# Shaping a nanobody against an Aquimarina STAS/SEC14 domain

The binder covers a surface of helices and neighboring loops, mixing hydrophobic and polar side chains, on a STAS/SEC14 domain-containing protein from Aquimarina.

Target sequence: MITSYNFDYCLAEIYEDHIRVYINEGVTVVPEHISELNFVTKKHFENKFFVYLAVRINSYTIDPMIYVESNKIPNLLGIAIVSNDPKQRSQAKIEKVFTNKKLQQFDTLEEALDWKDEIIKKRKDGITTKDQ

Starting nanobody: QVQLVESGGGLVQAGDSLRLSCAASGLLSGLYRMGWFRQAPGREREFVASISIRDGTTYGTDSVKGRFAISRDNAKNTMYLQMNSLKPEDTAVYYCAAIQLRGPGYSYLYWGQGTQVTVSS

Predicted starting complex, target first:
Amino acid sequence: MITSYNFDYCLAEIYEDHIRVYINEGVTVVPEHISELNFVTKKHFENKFFVYLAVRINSYTIDPMIYVESNKIPNLLGIAIVSNDPKQRSQAKIEKVFTNKKLQQFDTLEEALDWKDEIIKKRKDGITTKDQ
Amino acid sequence: QVQLVESGGGLVQAGDSLRLSCAASGLLSGLYRMGWFRQAPGREREFVASISIRDGTTYGTDSVKGRFAISRDNAKNTMYLQMNSLKPEDTAVYYCAAIQLRGPGYSYLYWGQGTQVTVSS
């Protein structure tokens, strides 16, 4: 862990190639929250690819318009949802409709980290063959 | 159970305007957000615009910004999409969508049947 931010609505932990976000119990996540997190991710991930890990240990509500904001982030490669709650599989399907990023749900943090490594590696391997 | 019925599609010329409507009915308690998606042949369904039921806040995708405006009539449970300066690239089936909150961490996504918009050059 490089550093962390304790916002009123979440804990954000910054790593070399990913951010882990823990939303507080009972919060409704709205686009304004994602705009604040975007400032932090610009600061730490300038000039490199990264993945966003939503570590869902609490019950909270998501306004899916948050994905309109995250769709605009070119170096964000994917969104991993970490939860072993079966209800989260159904919610992830709804959220996937709103994002143009790779979005996948995992039962464990280890699985999400493996997936993160895979999609970053694929993007780096593909840079020299495409202009996007 | 939420039912969504679109109307207002049609064939128009580039530069013309259309207004789409989406009427919501059924069990509307917990209805949180309504919006429009579109799907052109051979393409994935894409987000166009949405409006919050709570406060009327709107979002629109960049390709339609300044040309399309979303609004809602609360008394009629009807959402509108005003489409101005239409381009052939706007040709698609337009789908109304709604998100209903059923409890903490529970939401449902509902779709209408779609209405065709065709913009000829």

Numbering is sequential along each chain and follows no antibody scheme. Every structure and outcome here is computed, with nothing measured in a laboratory. Each mutant is built on and compared with the running best, and substitutions carry forward only where stated.

## 1. Gly105Asn

Gly105 in CDR3 only grazes target Tyr60, Thr61 and Gln91. Asparagine is predicted to be tolerated, leaving the running best unchanged. It hydrogen-bonds with target Tyr60 and Gln88, but these added contacts bring no evident benefit.

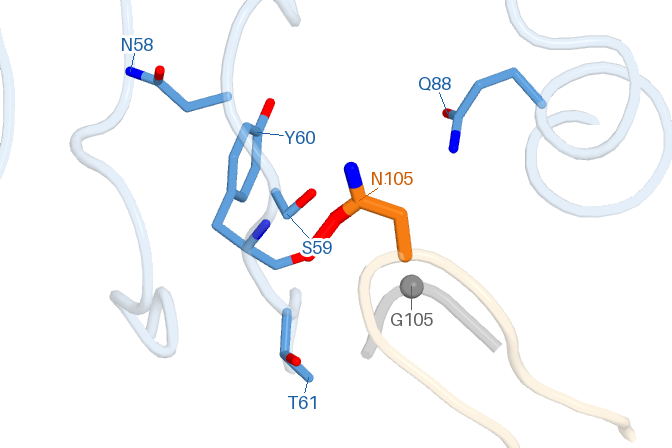
Gly105Asn, with the old residue gray, the new one orange and target residues including Tyr60 and Gln88 blue. Throughout, dashed lines are the polar contacts of just the one model drawn; the text follows the consensus of the predictions, so the two can differ.

## 2. Tyr59Met

Tyr59 in CDR2 rests against target Pro31 and Met65. The substitution is predicted to diminish binding. Methionine meets target Val68 instead, suggesting that a flexible chain covers the original patch less well than a ring.

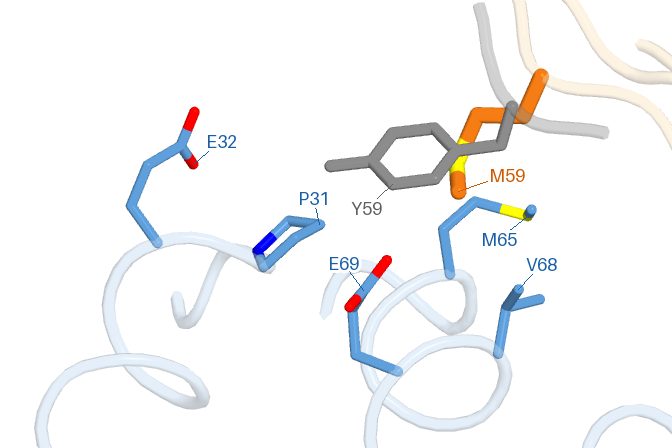
Tyr59Met with target Pro31, Met65 and Val68.

## 3. Tyr32Arg/Tyr59Arg

Tyr32 in CDR1 hydrogen-bonds to target Asp63, while Tyr59 covers target Pro31 and Met65. The predicted effect is strongly negative, and no reliable binding pose emerges. Charge on the nonpolar patch may be responsible, though neither substitution is isolated.

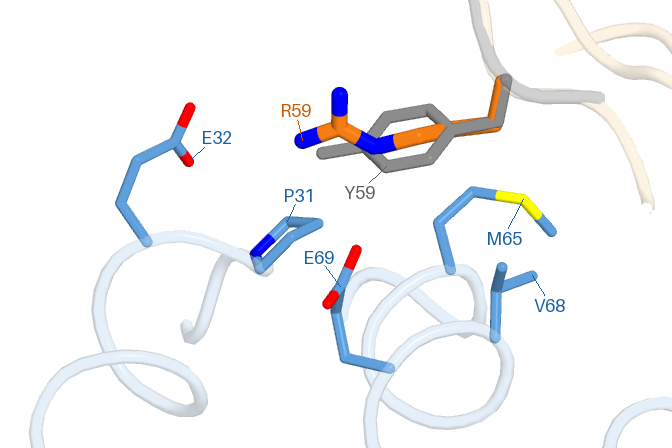
Tyr59Arg laid onto the earlier pose, near target Pro31 and Met65.

## 4. Ser52Asn/Ser107Gln

Ser52 in CDR2 has no lasting target contact, and Ser107 in CDR3 hydrogen-bonds to target Gln91. The pair is expected to enhance affinity and becomes the running best. Gln107 keeps a backbone bond to target Gln91, lies against Thr61 and hydrogen-bonds to the Ile62 backbone. Its longer reach is a plausible cause, although Asn52, still without a partner, could help indirectly.

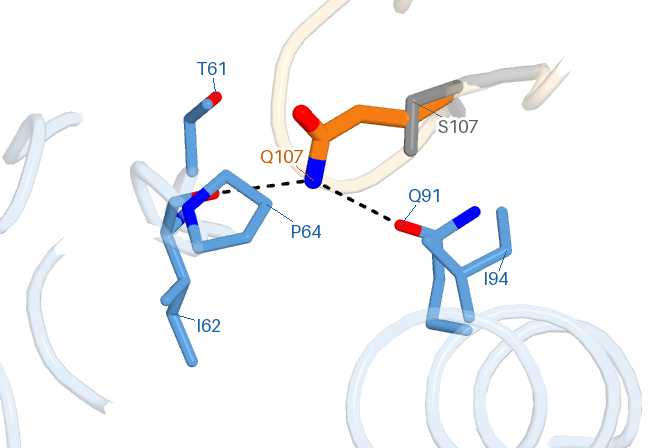
Ser107Gln with target Thr61, Ile62 and Gln91.

## 5. Ser50Lys/Tyr108Leu

Ser50 in CDR2 sits against target Met65, and Tyr108 in CDR3 brushes target Ile94. This mutant is predicted to be severely damaging, and the binder cannot be placed with confidence. A long, charged lysine may not fit serine's space, but losing the tyrosine could also matter.

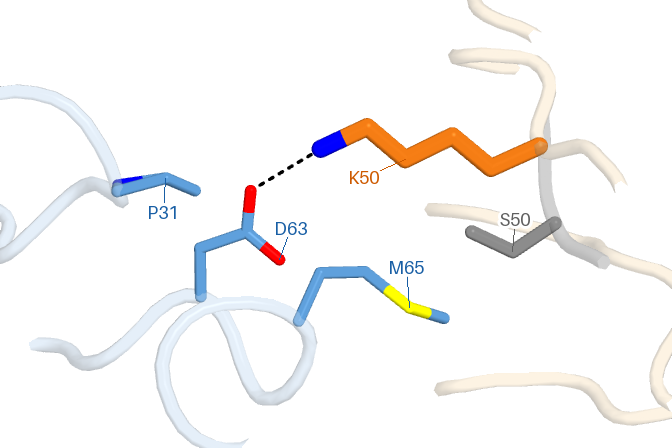
Ser50Lys with target Pro31, Asp63 and Met65.

## 6. Tyr59Phe/Tyr106Asp/Gln107Ser

Tyr59 now touches target Pro31, Met65, Val68 and Glu69. In CDR3, Tyr106 leans on target Lys87, and Gln107 engages target Thr61, Ile62 and Gln91. The combination is expected to reduce affinity. Phe59 retains target Pro31 and Met65, while Asp106 and Ser107 make only glancing contact. Losing glutamine's reach is one possible cause.

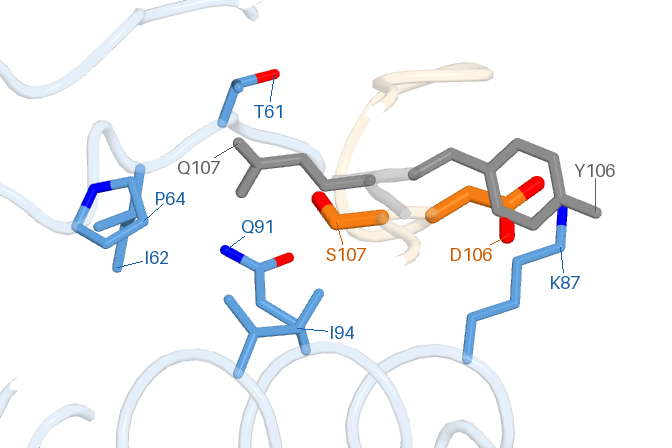
Gln107Ser and Tyr106Asp with target Ile62, Lys87 and Gln91.

## 7. Tyr106Thr

Threonine replaces the CDR3 ring that lies against target Lys87. The predicted effect is neutral. Thr106 merely skims target Gln91, so the ring's packing appears dispensable.

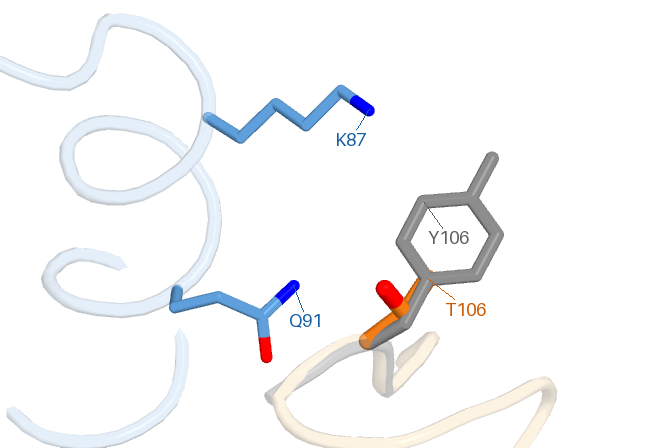
Tyr106Thr with target Lys87 and Gln91.

## 8. Tyr106Asp

The same tyrosine beside target Lys87 now becomes an acid. The substitution is predicted to be tolerated, without a gain. Asp106 brushes target Gln91 and forms no salt bridge here. This suggests that the loss in mutant 6 involves its other substitutions.

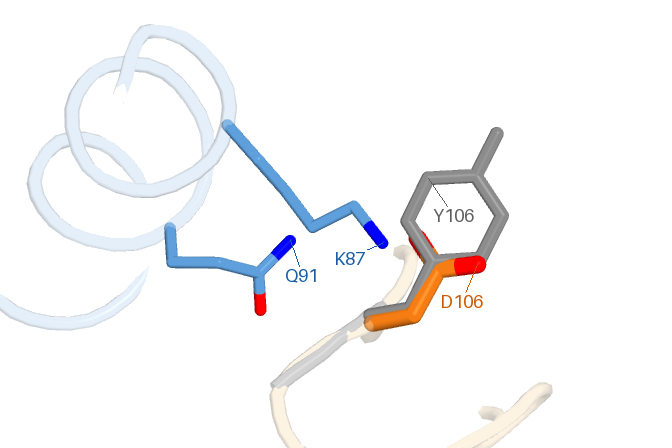
Tyr106Asp with target Lys87 and Gln91.

## 9. Tyr32Pro/Leu101Lys

Tyr32 now lightly touches target Ile62, Asp63 and Pro64, and Leu101 in CDR3 rests on target Thr61. The pair is predicted to diminish binding. Pro32 makes no persistent contact, while Lys101 still reaches target Thr61. Proline may distort CDR1, or lysine's charge may be costly to bury.

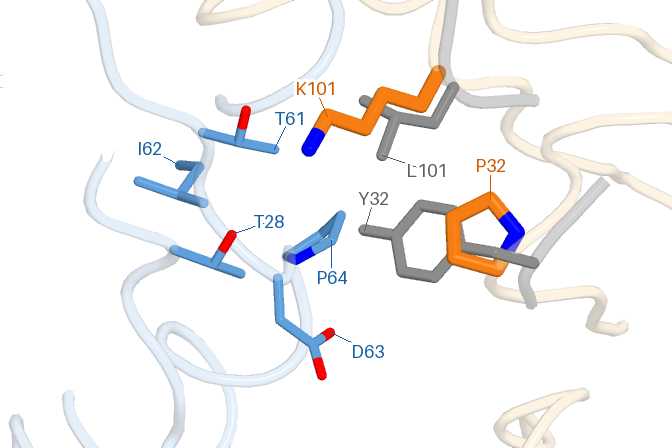
Leu101Lys and Tyr32Pro with target Thr61, Ile62, Asp63 and Pro64.

## 10. Arg33Phe/Tyr59Phe/Tyr106Asp

Arg33 in CDR1 forms a salt bridge with target Asp63 and touches Met65. Tyr59 covers the patch around target Pro31, and Tyr106 meets target Lys87. The mutant is predicted to boost binding and becomes the running best.

The binder shifts. Phe33 lies across target Ile62, Asp63 and Pro64, Phe59 holds target Pro31 and Met65, and Asp106 forms a salt bridge with target Lys87. Leu101 leaves target Thr61 for Ile62 and Pro64, pairing backbones with Ile62, while Gly105 and Gln107 lose their bonds to the target backbone. Phe33, the only substitution not tried before, may encourage this more hydrophobic fit, but it is not tested alone.

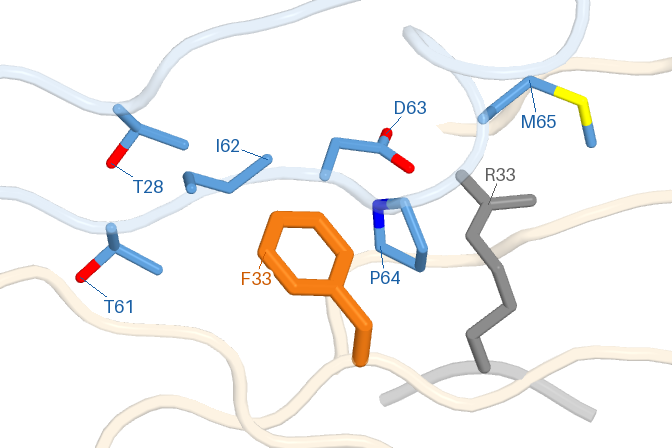
Arg33Phe with target Ile62, Asp63, Pro64 and Met65.

## 11. Gln107Ser

In the shifted pose, Gln107 packs against and hydrogen-bonds to target Gln91. The predicted effect of restoring serine is negative. Ser107 keeps the packing but loses the bond, probably because it is too short. This single change supports glutamine's contribution to mutant 4.

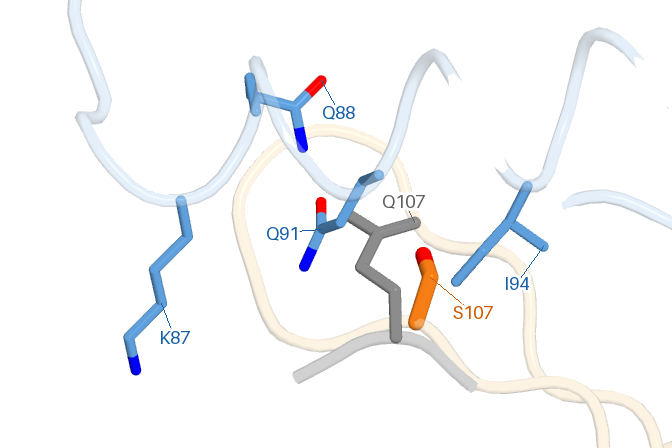
Gln107Ser with target Lys87, Gln88, Gln91 and Ile94.

## 12. Ile99Arg

Ile99 in CDR3 nestles against target Pro64 and Phe98. Arginine is expected to reduce affinity sharply, and the model finds no dependable arrangement of the complex. A large, charged group probably cannot be accommodated between these nonpolar residues.

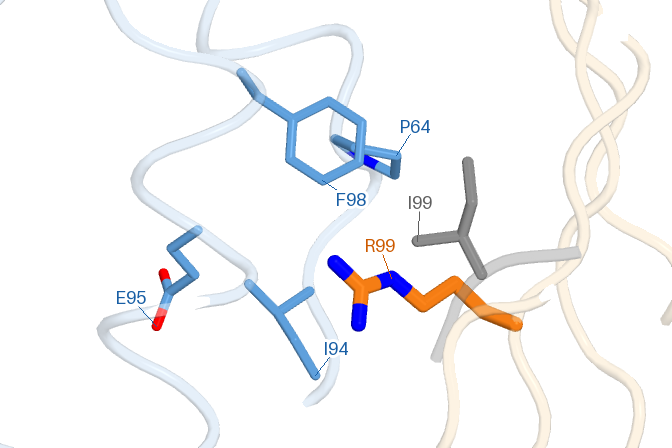
Ile99Arg laid onto the earlier pose, near target Pro64 and Phe98.

## 13. Leu101Lys

Leu101 pairs backbones with target Ile62 and packs among Ile62, Pro64, Glu95 and Phe98. Lysine is predicted to be highly damaging. The pose changes, Lys101 lies on target Thr61, and Phe33 loses target Ile62 and Asp63. The site seems to need a nonpolar occupant, despite the nearby glutamate.

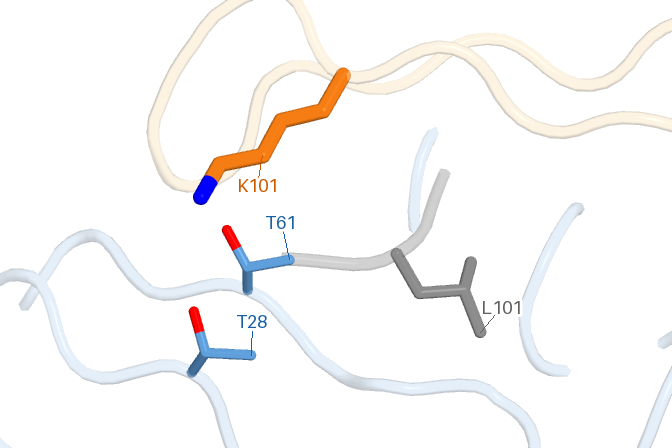
Leu101Lys with target Thr28 and Thr61, the old binder laid onto the new pose.

## 14. Ser50Val/Leu101His/Asp106Trp

Ser50 grazes target Asp63 and Met65, Leu101 fills the site beside target Ile62, and Asp106 pairs with target Lys87. The mutant is predicted to diminish binding greatly. The binder moves, His101 settles on target Thr61, and Val50 and Trp106 make only faint contact. Losing leucine's fit may again be the cause, though the salt bridge also disappears and valine's role is unresolved.

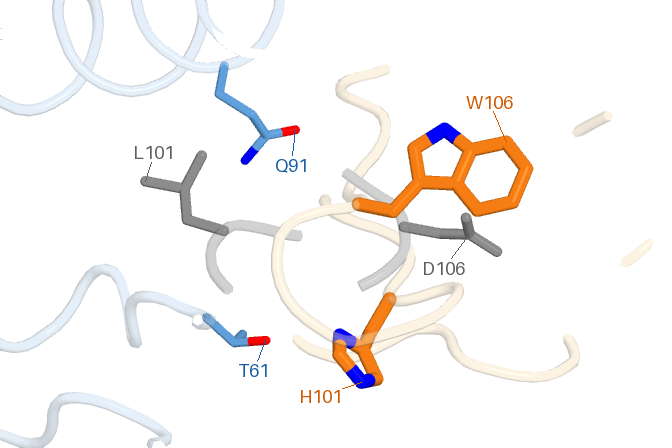
Leu101His and Asp106Trp with target Thr61 and Gln91, the old binder laid onto the new pose.

## 15. Leu31Ile/Arg102Gly/Gly103Ser

Leu31 in CDR1 has no regular partner. In CDR3, Arg102 hydrogen-bonds with target Ser59, Thr61, Gln88 and Gln91, and the Gly103 backbone with target Tyr60 and Gln88. The predicted effect is negative. None of the new residues holds a contact, the pose shifts, and Leu101 loses its backbone pairing. Arginine and glycine may together support the loop shape that this network needs.

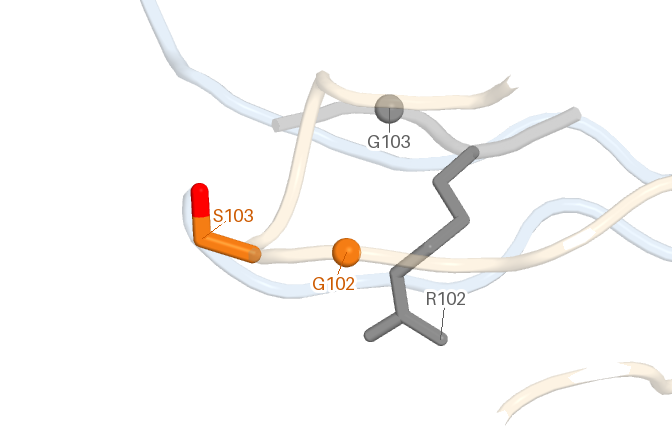
Arg102Gly and Gly103Ser, the old binder laid onto the new pose, with no target residue close enough to draw.

## 16. Ser50Lys/Phe59Gln/Leu101Phe

Ser50 lies near target Asp63 and Met65, Phe59 covers target Pro31 and Met65, and Leu101 sits between target Ile62 and Phe98. The combination is expected to reduce affinity severely, leaving no trustworthy pose. Lysine at 50 recurs from mutant 5, but ring loss at 59 or crowding at 101 could also explain the result.

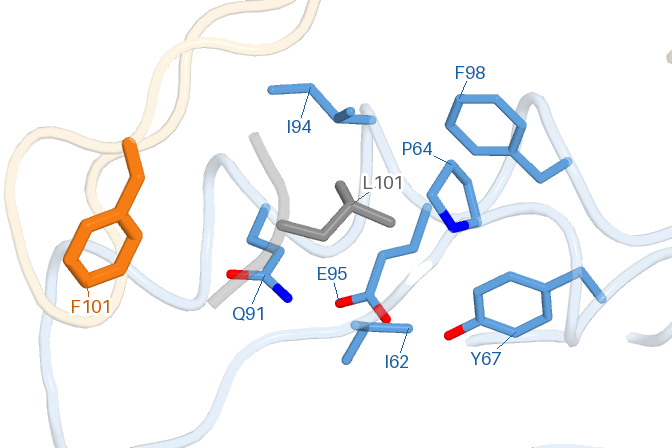
Leu101Phe laid onto the earlier pose, among target Ile62, Pro64, Glu95 and Phe98.

## 17. Ile53Trp

Ile53 in CDR2 makes no sustained contact with the target. Tryptophan is predicted to be advantageous and joins the running best. Trp53 also lacks a steady partner, so contacts do not explain the gain.

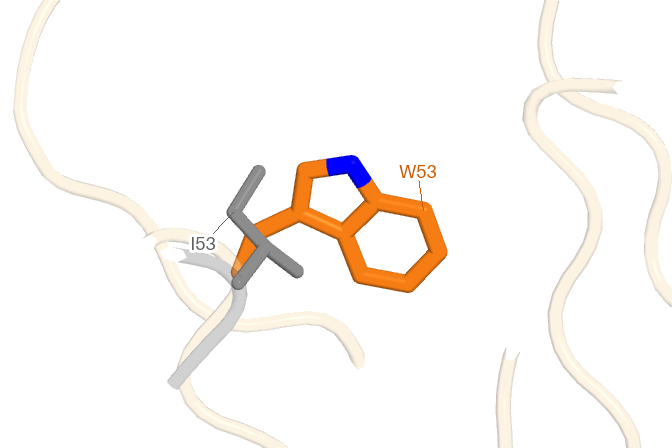
Ile53Trp, with no target residue close enough to draw.

## The final design and what the target favors

The overall best is mutant 17, carrying Arg33Phe/Ser52Asn/Ile53Trp/Tyr59Phe/Tyr106Asp/Ser107Gln. It is predicted to bind far better than the start, with a confidently modelled interface.

Final sequence: QVQLVESGGGLVQAGDSLRLSCAASGLLSGLYFMGWFRQAPGREREFVASINWRDGTTFGTDSVKGRFAISRDNAKNTMYLQMNSLKPEDTAVYYCAAIQLRGPGDQYLYWGQGTQVTVSS

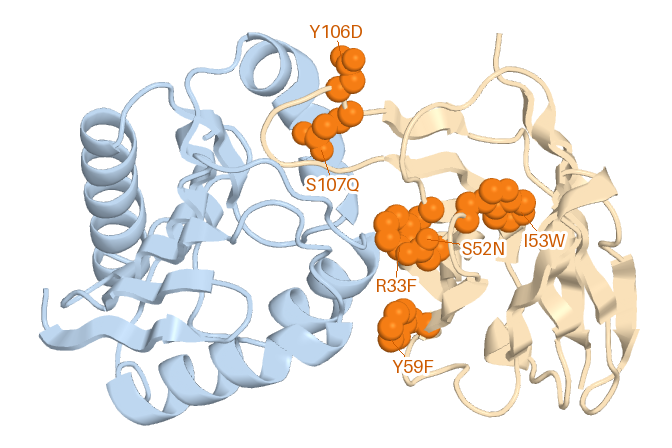
The final complex, with the target pale blue, the binder pale orange and side chains that differ from the start as orange spheres.

The predictions favor a hydrophobic center, with binder Phe33, Ile99 and Leu101 covering target Ile62, Pro64 and Phe98. Framework Phe37, Phe47 and Trp111, with CDR3 Leu109, extend this cover over target Met65, Val68, Val97 and Phe98. An aromatic ring at binder position 59 suits target Pro31 and Met65.

Around that center, they favor polar CDR3 contacts: glutamine at 107 against target Gln91, and Arg102 and Gly103 bonding to the target loop around Tyr60. Binder positions 105 and 106 appear permissive in the earlier pose, while in the final one Asp106 pairs with target Lys87. Tryptophan is favored at binder position 53 for reasons that remain unclear.

The predictions argue most directly against positive charge at binder positions 99 and 101, methionine at 59 and serine at 107. Lysine at 50 and replacement of Arg102 and Gly103 also look unfavorable, although that evidence comes only from combined substitutions.